Nanobody variants against a bacterial glutaredoxin

An arginine juts from a helix of this bacterial glutaredoxin and meets acidic side chains of the starting nanobody. Beside it lies a largely nonpolar stretch of leucine, alanine and proline, leading to a loop that carries a cysteine.

Target sequence: MSAITVYTKPTCPYCLAAKALLRSKGVAFNEISIEGDAAKTREMIERSGRRTVPQIYIGDTHVGGFDDLHALDAQGGLDTLLAATV

Starting nanobody (VHH, 122 residues): QVQLQESGGGLVQPGGSLRLSCAASGFTYDDDVSSWVRQAPGEGREWVSDIVEIGNLIYYADSVKGRFTIARDNVKNTLYLLMDSLKSDDTAVYYCAREVIIEELNKEETYWGQGTQVTVSS

Predicted structure:
Amino acid sequence: MSAITVYTKPTCPYCLAAKALLRSKGVAFNEISIEGDAAKTREMIERSGRRTVPQIYIGDTHVGGFDDLHALDAQGGLDTLLAATV
Amino acid sequence: QVQLQESGGGLVQPGGSLRLSCAASGFTYDDDVSSWVRQAPGEGREWVSDIVEIGNLIYYADSVKGRFTIARDNVKNTLYLLMDSLKSDDTAVYYCAREVIIEELNKEETYWGQGTQVTVSS
């Protein structure tokens, strides 16, 4: 199982963007769809404190949504975090 | 019927260049992610490049950075891959893919082309 988790919905452009960014780093990730799944929706909310998708975890680190992932990457921090976790 | 058709493949010498095209026909939606993926003989599929509509972001696999350029012409509904400085390792069948959000059906769909062969050989 991958150390990376992405909570998503099917109608979510930012979810597609997050997955594309992670794909560009050559890493595998687990996608957890919350669409029509009350248990997974509750899991995401309880874990992240957020009700929106995407929510990205790299290991135990909650990166946040796509804006957070993109900002982290722009700073060079995403490569560092991936190297420490994957 | 949505169909993606790749073209522009062929046999080329190392150091050469090719331009691949992927034209959409039939019923189509605007792409949310447009991609090129390749598969060498006996290998799994290897992601090559993405254009992500939101944010106008472009990503490349490390193996092709600086040599390949992805582009999209929305008027012609055509995705391109410009390949320069080709190496034998680039020999593969190249597929285009288009990921589309269909809001009225609450679905994401991915459409794949049938592939075009690129062979880099001296």

All structures and effects on binding here come from computation rather than measurement. Numbering is sequential along each chain and follows no antibody scheme. Each variant is built on, and compared with, the current lead, initially the starting design.

Variant 1. V52A shortens the binder's CDR2 residue Val52, which rests on target Ala17. Predicted binding is weaker. No reliable pose emerges, but alanine probably leaves a gap that so small a target side chain cannot fill. Val52 stays.

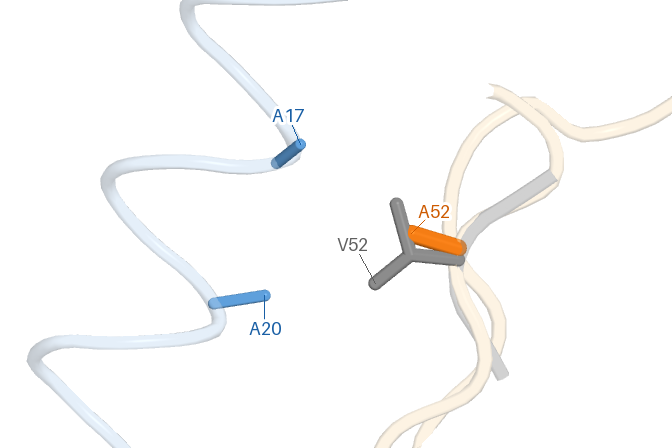
V52A near target Ala17 and Ala20, with the old side chain gray, the new one orange and target residues blue. Dashes in these pictures mark polar contacts in a single prediction; only those that persist from model to model count as bonds in the text.

Variant 2. V33Y puts an aromatic ring in CDR1, where Val33 touches target Leu16. Predicted affinity decreases sharply. The complex cannot be modelled with confidence; tyrosine may simply be too large for the space. The change is dropped.

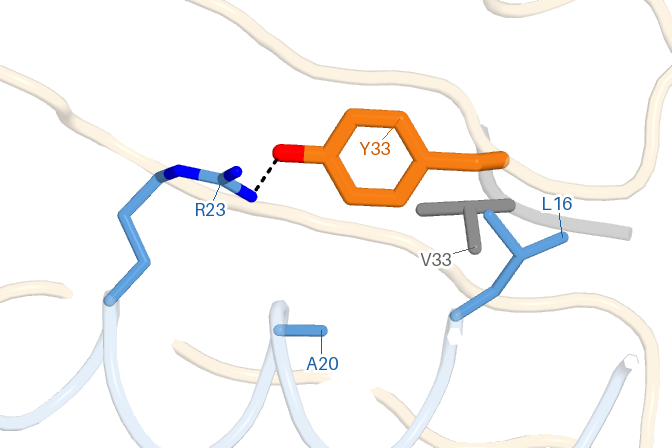
V33Y beside target Leu16, Ala20 and Arg23.

Variant 3. I101F alters CDR3 at Ile101, which nestles against target Thr11, Cys12, Pro13 and Leu16. The variant is predicted to bind far worse. Its placement is uncertain, though a rigid ring plausibly cannot follow a contour that suits a branched aliphatic chain. Ile101 remains.

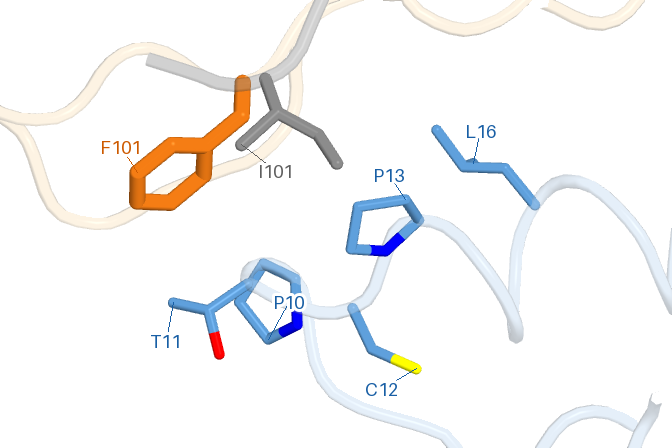
I101F with target Pro10, Thr11, Cys12, Pro13 and Leu16.

Variant 4. Y59M replaces CDR2's Tyr59, which lies across target Ala20, Leu21 and Ser24. Predicted affinity decreases. There is no dependable pose to inspect, but flexible methionine probably covers this helix face less well than a flat ring. The starting design is still the current lead.

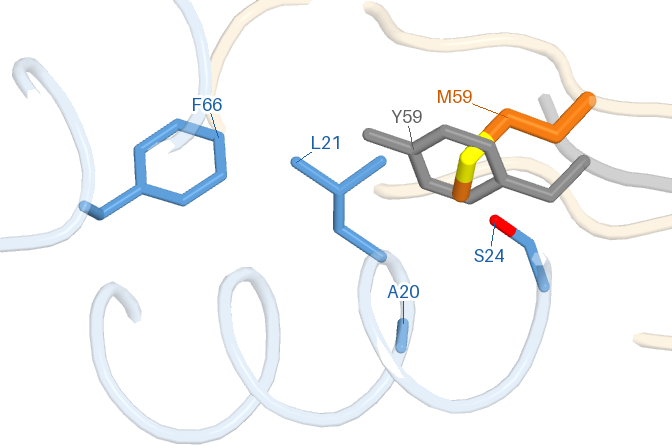
Y59M near target Ala20, Leu21, Ser24 and Phe66.

Variant 5. D31H changes Asp31, a CDR1 residue with no consistent target contact. The variant is predicted to bind better and becomes the current lead. His31 touches target Pro13. Binder Glu99 and Asn106 gain packing against target Leu16 and Thr11 respectively, binder Asp32 leaves Leu16, and binder Glu108 now sits near target Glu31. The benefit may come from removing a carboxylate beside a nonpolar patch, rather than from the new ring itself.

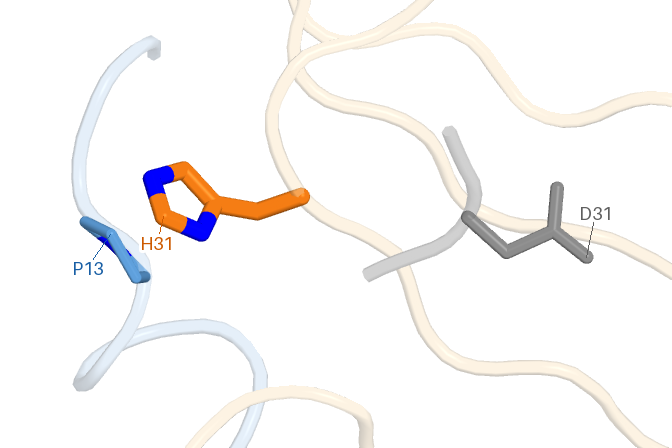
D31H near target Pro13, with the old binder laid onto the new pose.

Variant 6. S35K puts lysine in place of CDR1's Ser35, which only grazes target Arg23. Predicted binding is much weaker. No trustworthy pose results; a long, positive side chain would probably both crowd and repel the arginine. Ser35 is kept.

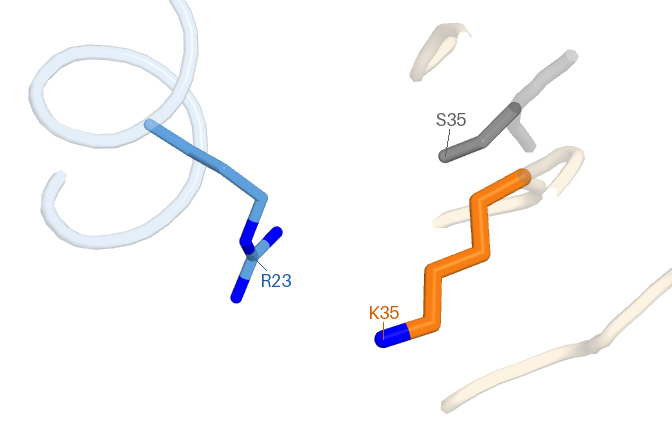
S35K beside target Arg23.

Variant 7. E108T shortens Glu108 in CDR3. On the target, this glutamate touches Pro10 and Leu16, forms a salt bridge with Lys19 and lies close to the like charge of Glu31. Predicted affinity increases, and the change joins His31 in the current lead. Thr108 hydrogen-bonds to the backbone of target Pro10, while binder Glu103 gains contact with target Thr11 and binder Asn106 loses it. The new bond and relief from repulsion seem to outweigh the lost salt bridge.

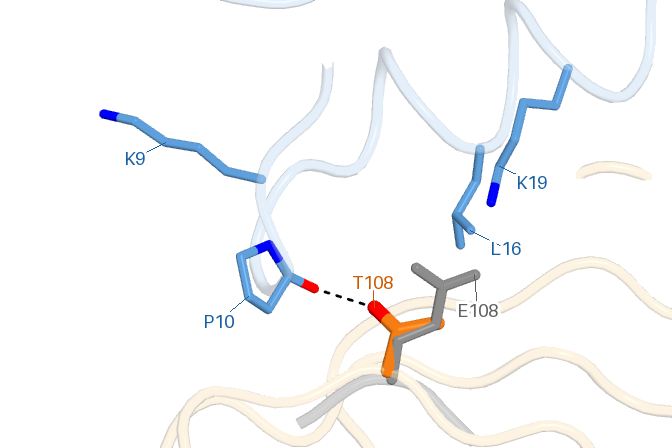
E108T with target Lys9, Pro10, Leu16 and Lys19.

Variant 8. Y59W enlarges the CDR2 ring that covers target Ala20, Leu21 and Ser24. Predicted binding is stronger, so this change is carried forward too. Trp59 keeps those partners and also reaches target Phe66. Broader nonpolar coverage likely explains the gain, even though binder Trp47 loses target Ser24 and binder Asp50 loses its salt bridge with target Arg23.

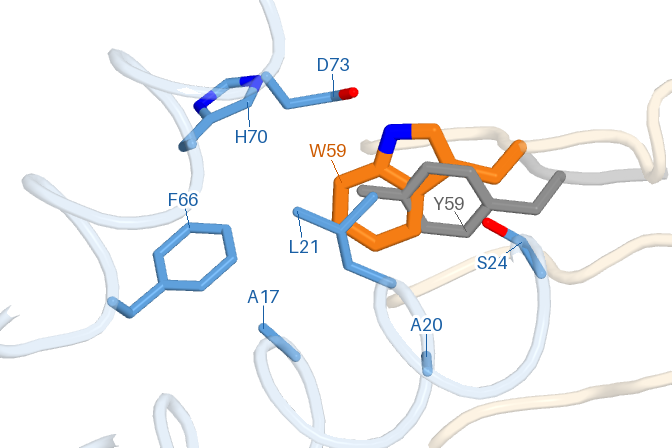
Y59W among target residues including Ala20, Leu21, Ser24 and Phe66.

Variant 9. W59M puts methionine at the same position, where tryptophan spans target Ala20, Leu21, Ser24 and Phe66. The variant is predicted to bind far worse. Met59 loses Phe66 while keeping the others, and nearby contacts shift, with binder Trp47 trading target Arg23 for Ser24. Methionine now trails both tyrosine and tryptophan, suggesting that this patch rewards a broad aromatic face. Trp59 stays.

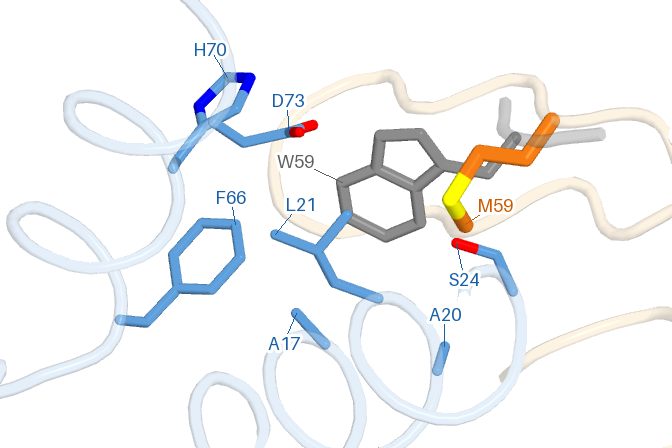
W59M among target residues including Ala20, Leu21, Ser24 and Phe66.

Variant 10. E103Y swaps CDR3's Glu103, which leans on target Thr11, for tyrosine. Predicted affinity decreases. Tyr103 touches the same threonine and nothing else shifts, so the contacts leave the loss unexplained. The current lead keeps glutamate.

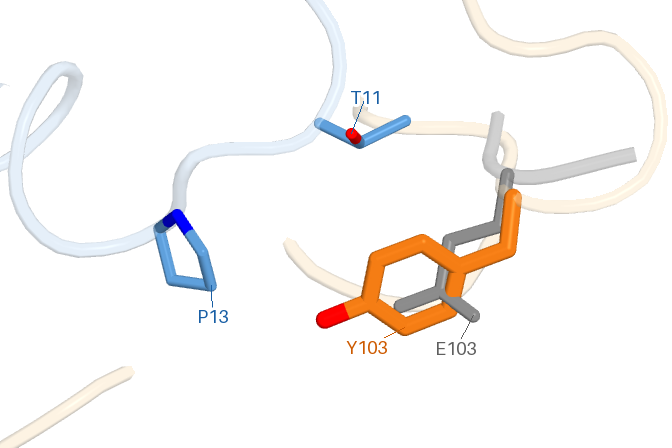
E103Y near target Thr11 and Pro13.

Variant 11. V33I adds one carbon to the CDR1 valine that meets target Leu16. Predicted binding is much weaker. Ile33 still meets Leu16, and binder Trp59 picks up target Ala17, neither of which accounts for the drop. Taken with the tyrosine result, it suggests a tight size limit. Val33 remains.

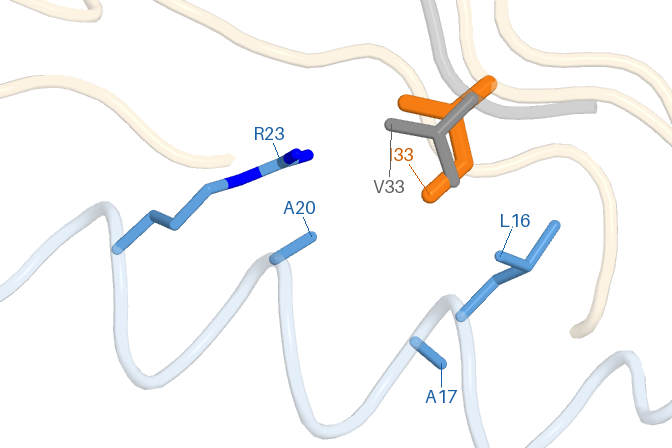
V33I with target Leu16, Ala17, Ala20 and Arg23.

Variant 12. V52L lengthens the CDR2 side chain over target Ala17. Predicted affinity decreases steeply. Leu52 reaches target Ala20 as well as Ala17, while binder Asp50 leaves Ala20 and regains its salt bridge with target Arg23. Extra contacts need not mean a better fit: with alanine also unfavorable, valine appears to match the gap between the proteins, and it is retained.

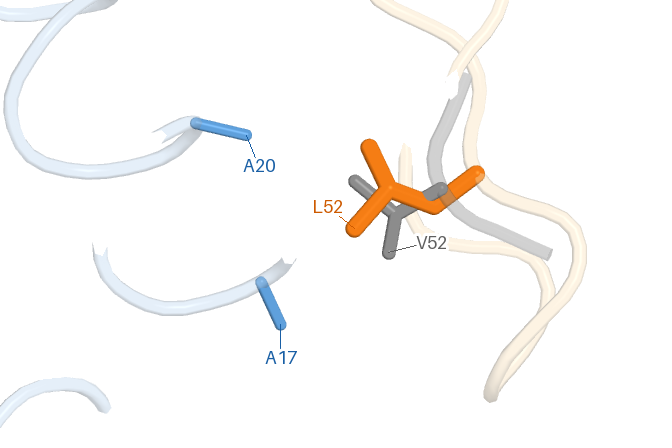
V52L beside target Ala17 and Ala20.

Variant 13. H31V replaces the CDR1 histidine that touches target Pro13. Predicted binding is essentially unchanged. Val31 has no lasting target contact. Among other shifts, binder Asp50 pairs with target Arg23 and binder Thr108 reaches target Leu16, while binder Glu99 loses Leu16 and Lys19. These may offset one another, and the tie suggests that losing aspartate matters more than gaining histidine. The current lead keeps His31.

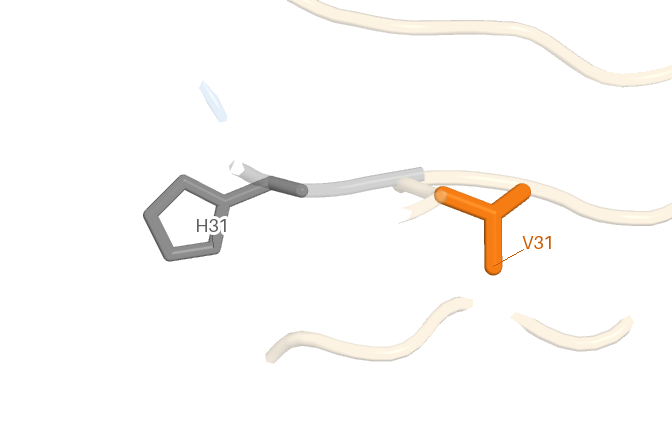
H31V with the old binder laid onto the new pose and no target residue close enough to draw.

Variant 14. K107V removes the charge of CDR3's Lys107, which just brushes target Pro10 and Thr11. Predicted affinity is about the same. Valine makes equally glancing contact, so this side chain probably contributes little. Lys107 stays.

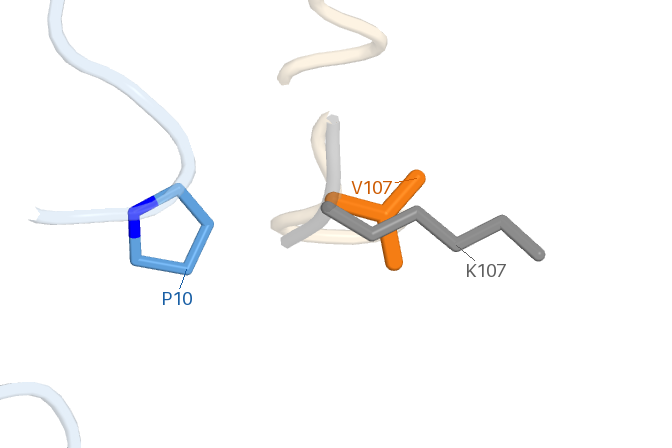
K107V near target Pro10.

Variant 15. V33Y again puts tyrosine at the CDR1 valine facing target Leu16, now alongside His31, Trp59 and Thr108. The variant is predicted to bind much worse and is set aside. Once more there is no reliable pose, which suggests that the changes elsewhere make no room for a ring here.

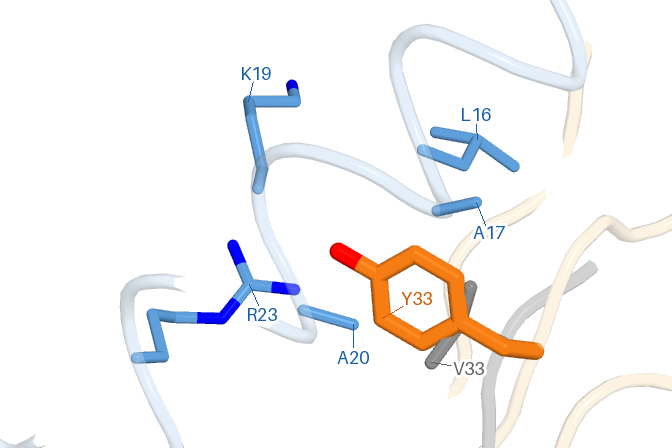
V33Y laid onto the earlier design's pose, near target Leu16, Ala17, Lys19, Ala20 and Arg23.

Variant 16. I54P introduces proline into CDR2, where Ile54 sits against target Pro13 and Tyr14. Predicted binding is far weaker. Pro54 keeps Pro13 but misses Tyr14, and binder Val33 gains target Ala20. Shorter reach is a likely cause, and proline's constrained backbone may also distort the loop. Ile54 is kept.

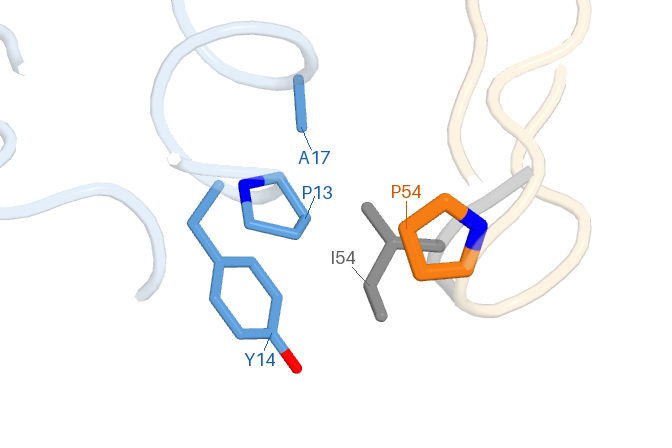
I54P with target Pro13, Tyr14 and Ala17.

Variant 17. T108I replaces the CDR3 threonine that hydrogen-bonds to the backbone of target Pro10. Predicted affinity decreases. Ile108 lies against target Pro10 and Leu16, and binder Trp59 gains target Ala17, but the hydrogen bond is gone. Nonpolar contact apparently cannot make up for the hydroxyl, and Thr108 stays.

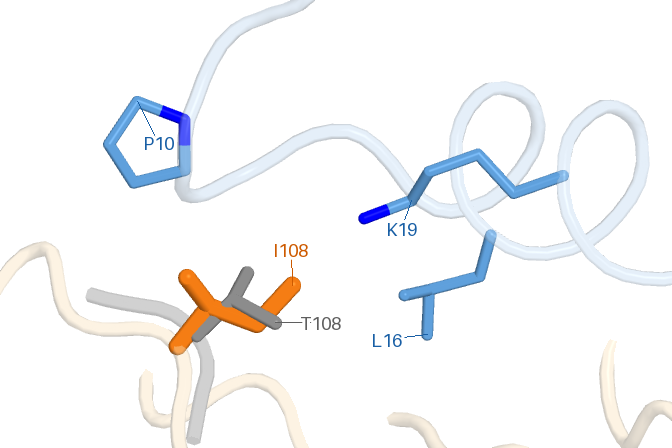
T108I near target Pro10, Leu16 and Lys19.

The best design overall is variant 8, which carries D31H, Y59W and E108T. Its interface is modelled with confidence, and it is predicted to bind far better than the start.

Final sequence: QVQLQESGGGLVQPGGSLRLSCAASGFTYDHDVSSWVRQAPGEGREWVSDIVEIGNLIWYADSVKGRFTIARDNVKNTLYLLMDSLKSDDTAVYYCAREVIIEELNKTETYWGQGTQVTVSS

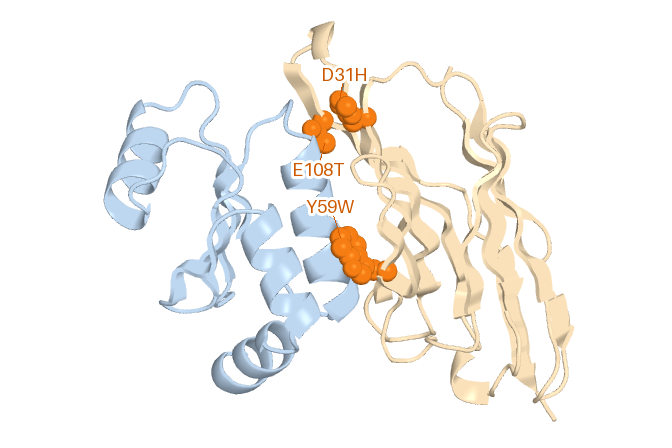
The final complex, with the target pale blue, the binder pale orange and side chains that differ from the start as orange spheres.

Against this target, the predictions favor closely fitted nonpolar side chains along the helix. Binder position 59 does best with a broad aromatic, with tryptophan extending from target Ala20 and Leu21 to Phe66. Positions 33 and 52 favor valine against target Leu16 and Ala17. Isoleucine suits position 54, over target Pro13 and Tyr14, and position 101, where the target's cysteine loop meets the helix.

Around this core, the predictions favor a small hydrogen-bonding residue at 108 for the backbone of target Pro10, and histidine or valine over aspartate at 31. Glutamate is preferred to tyrosine at 103, while 107 accepts lysine or valine. In the final model, binder Glu99 pairs with target Lys19 and Arg23, and binder Asn106 hydrogen-bonds to target Glu35, though no variant tests either position.

The changes to avoid, judging by predicted binding, are extra bulk at 33, a longer or shorter side chain at 52, phenylalanine at 101, methionine at 59, proline at 54, and lysine at 35 beside the target's Arg23.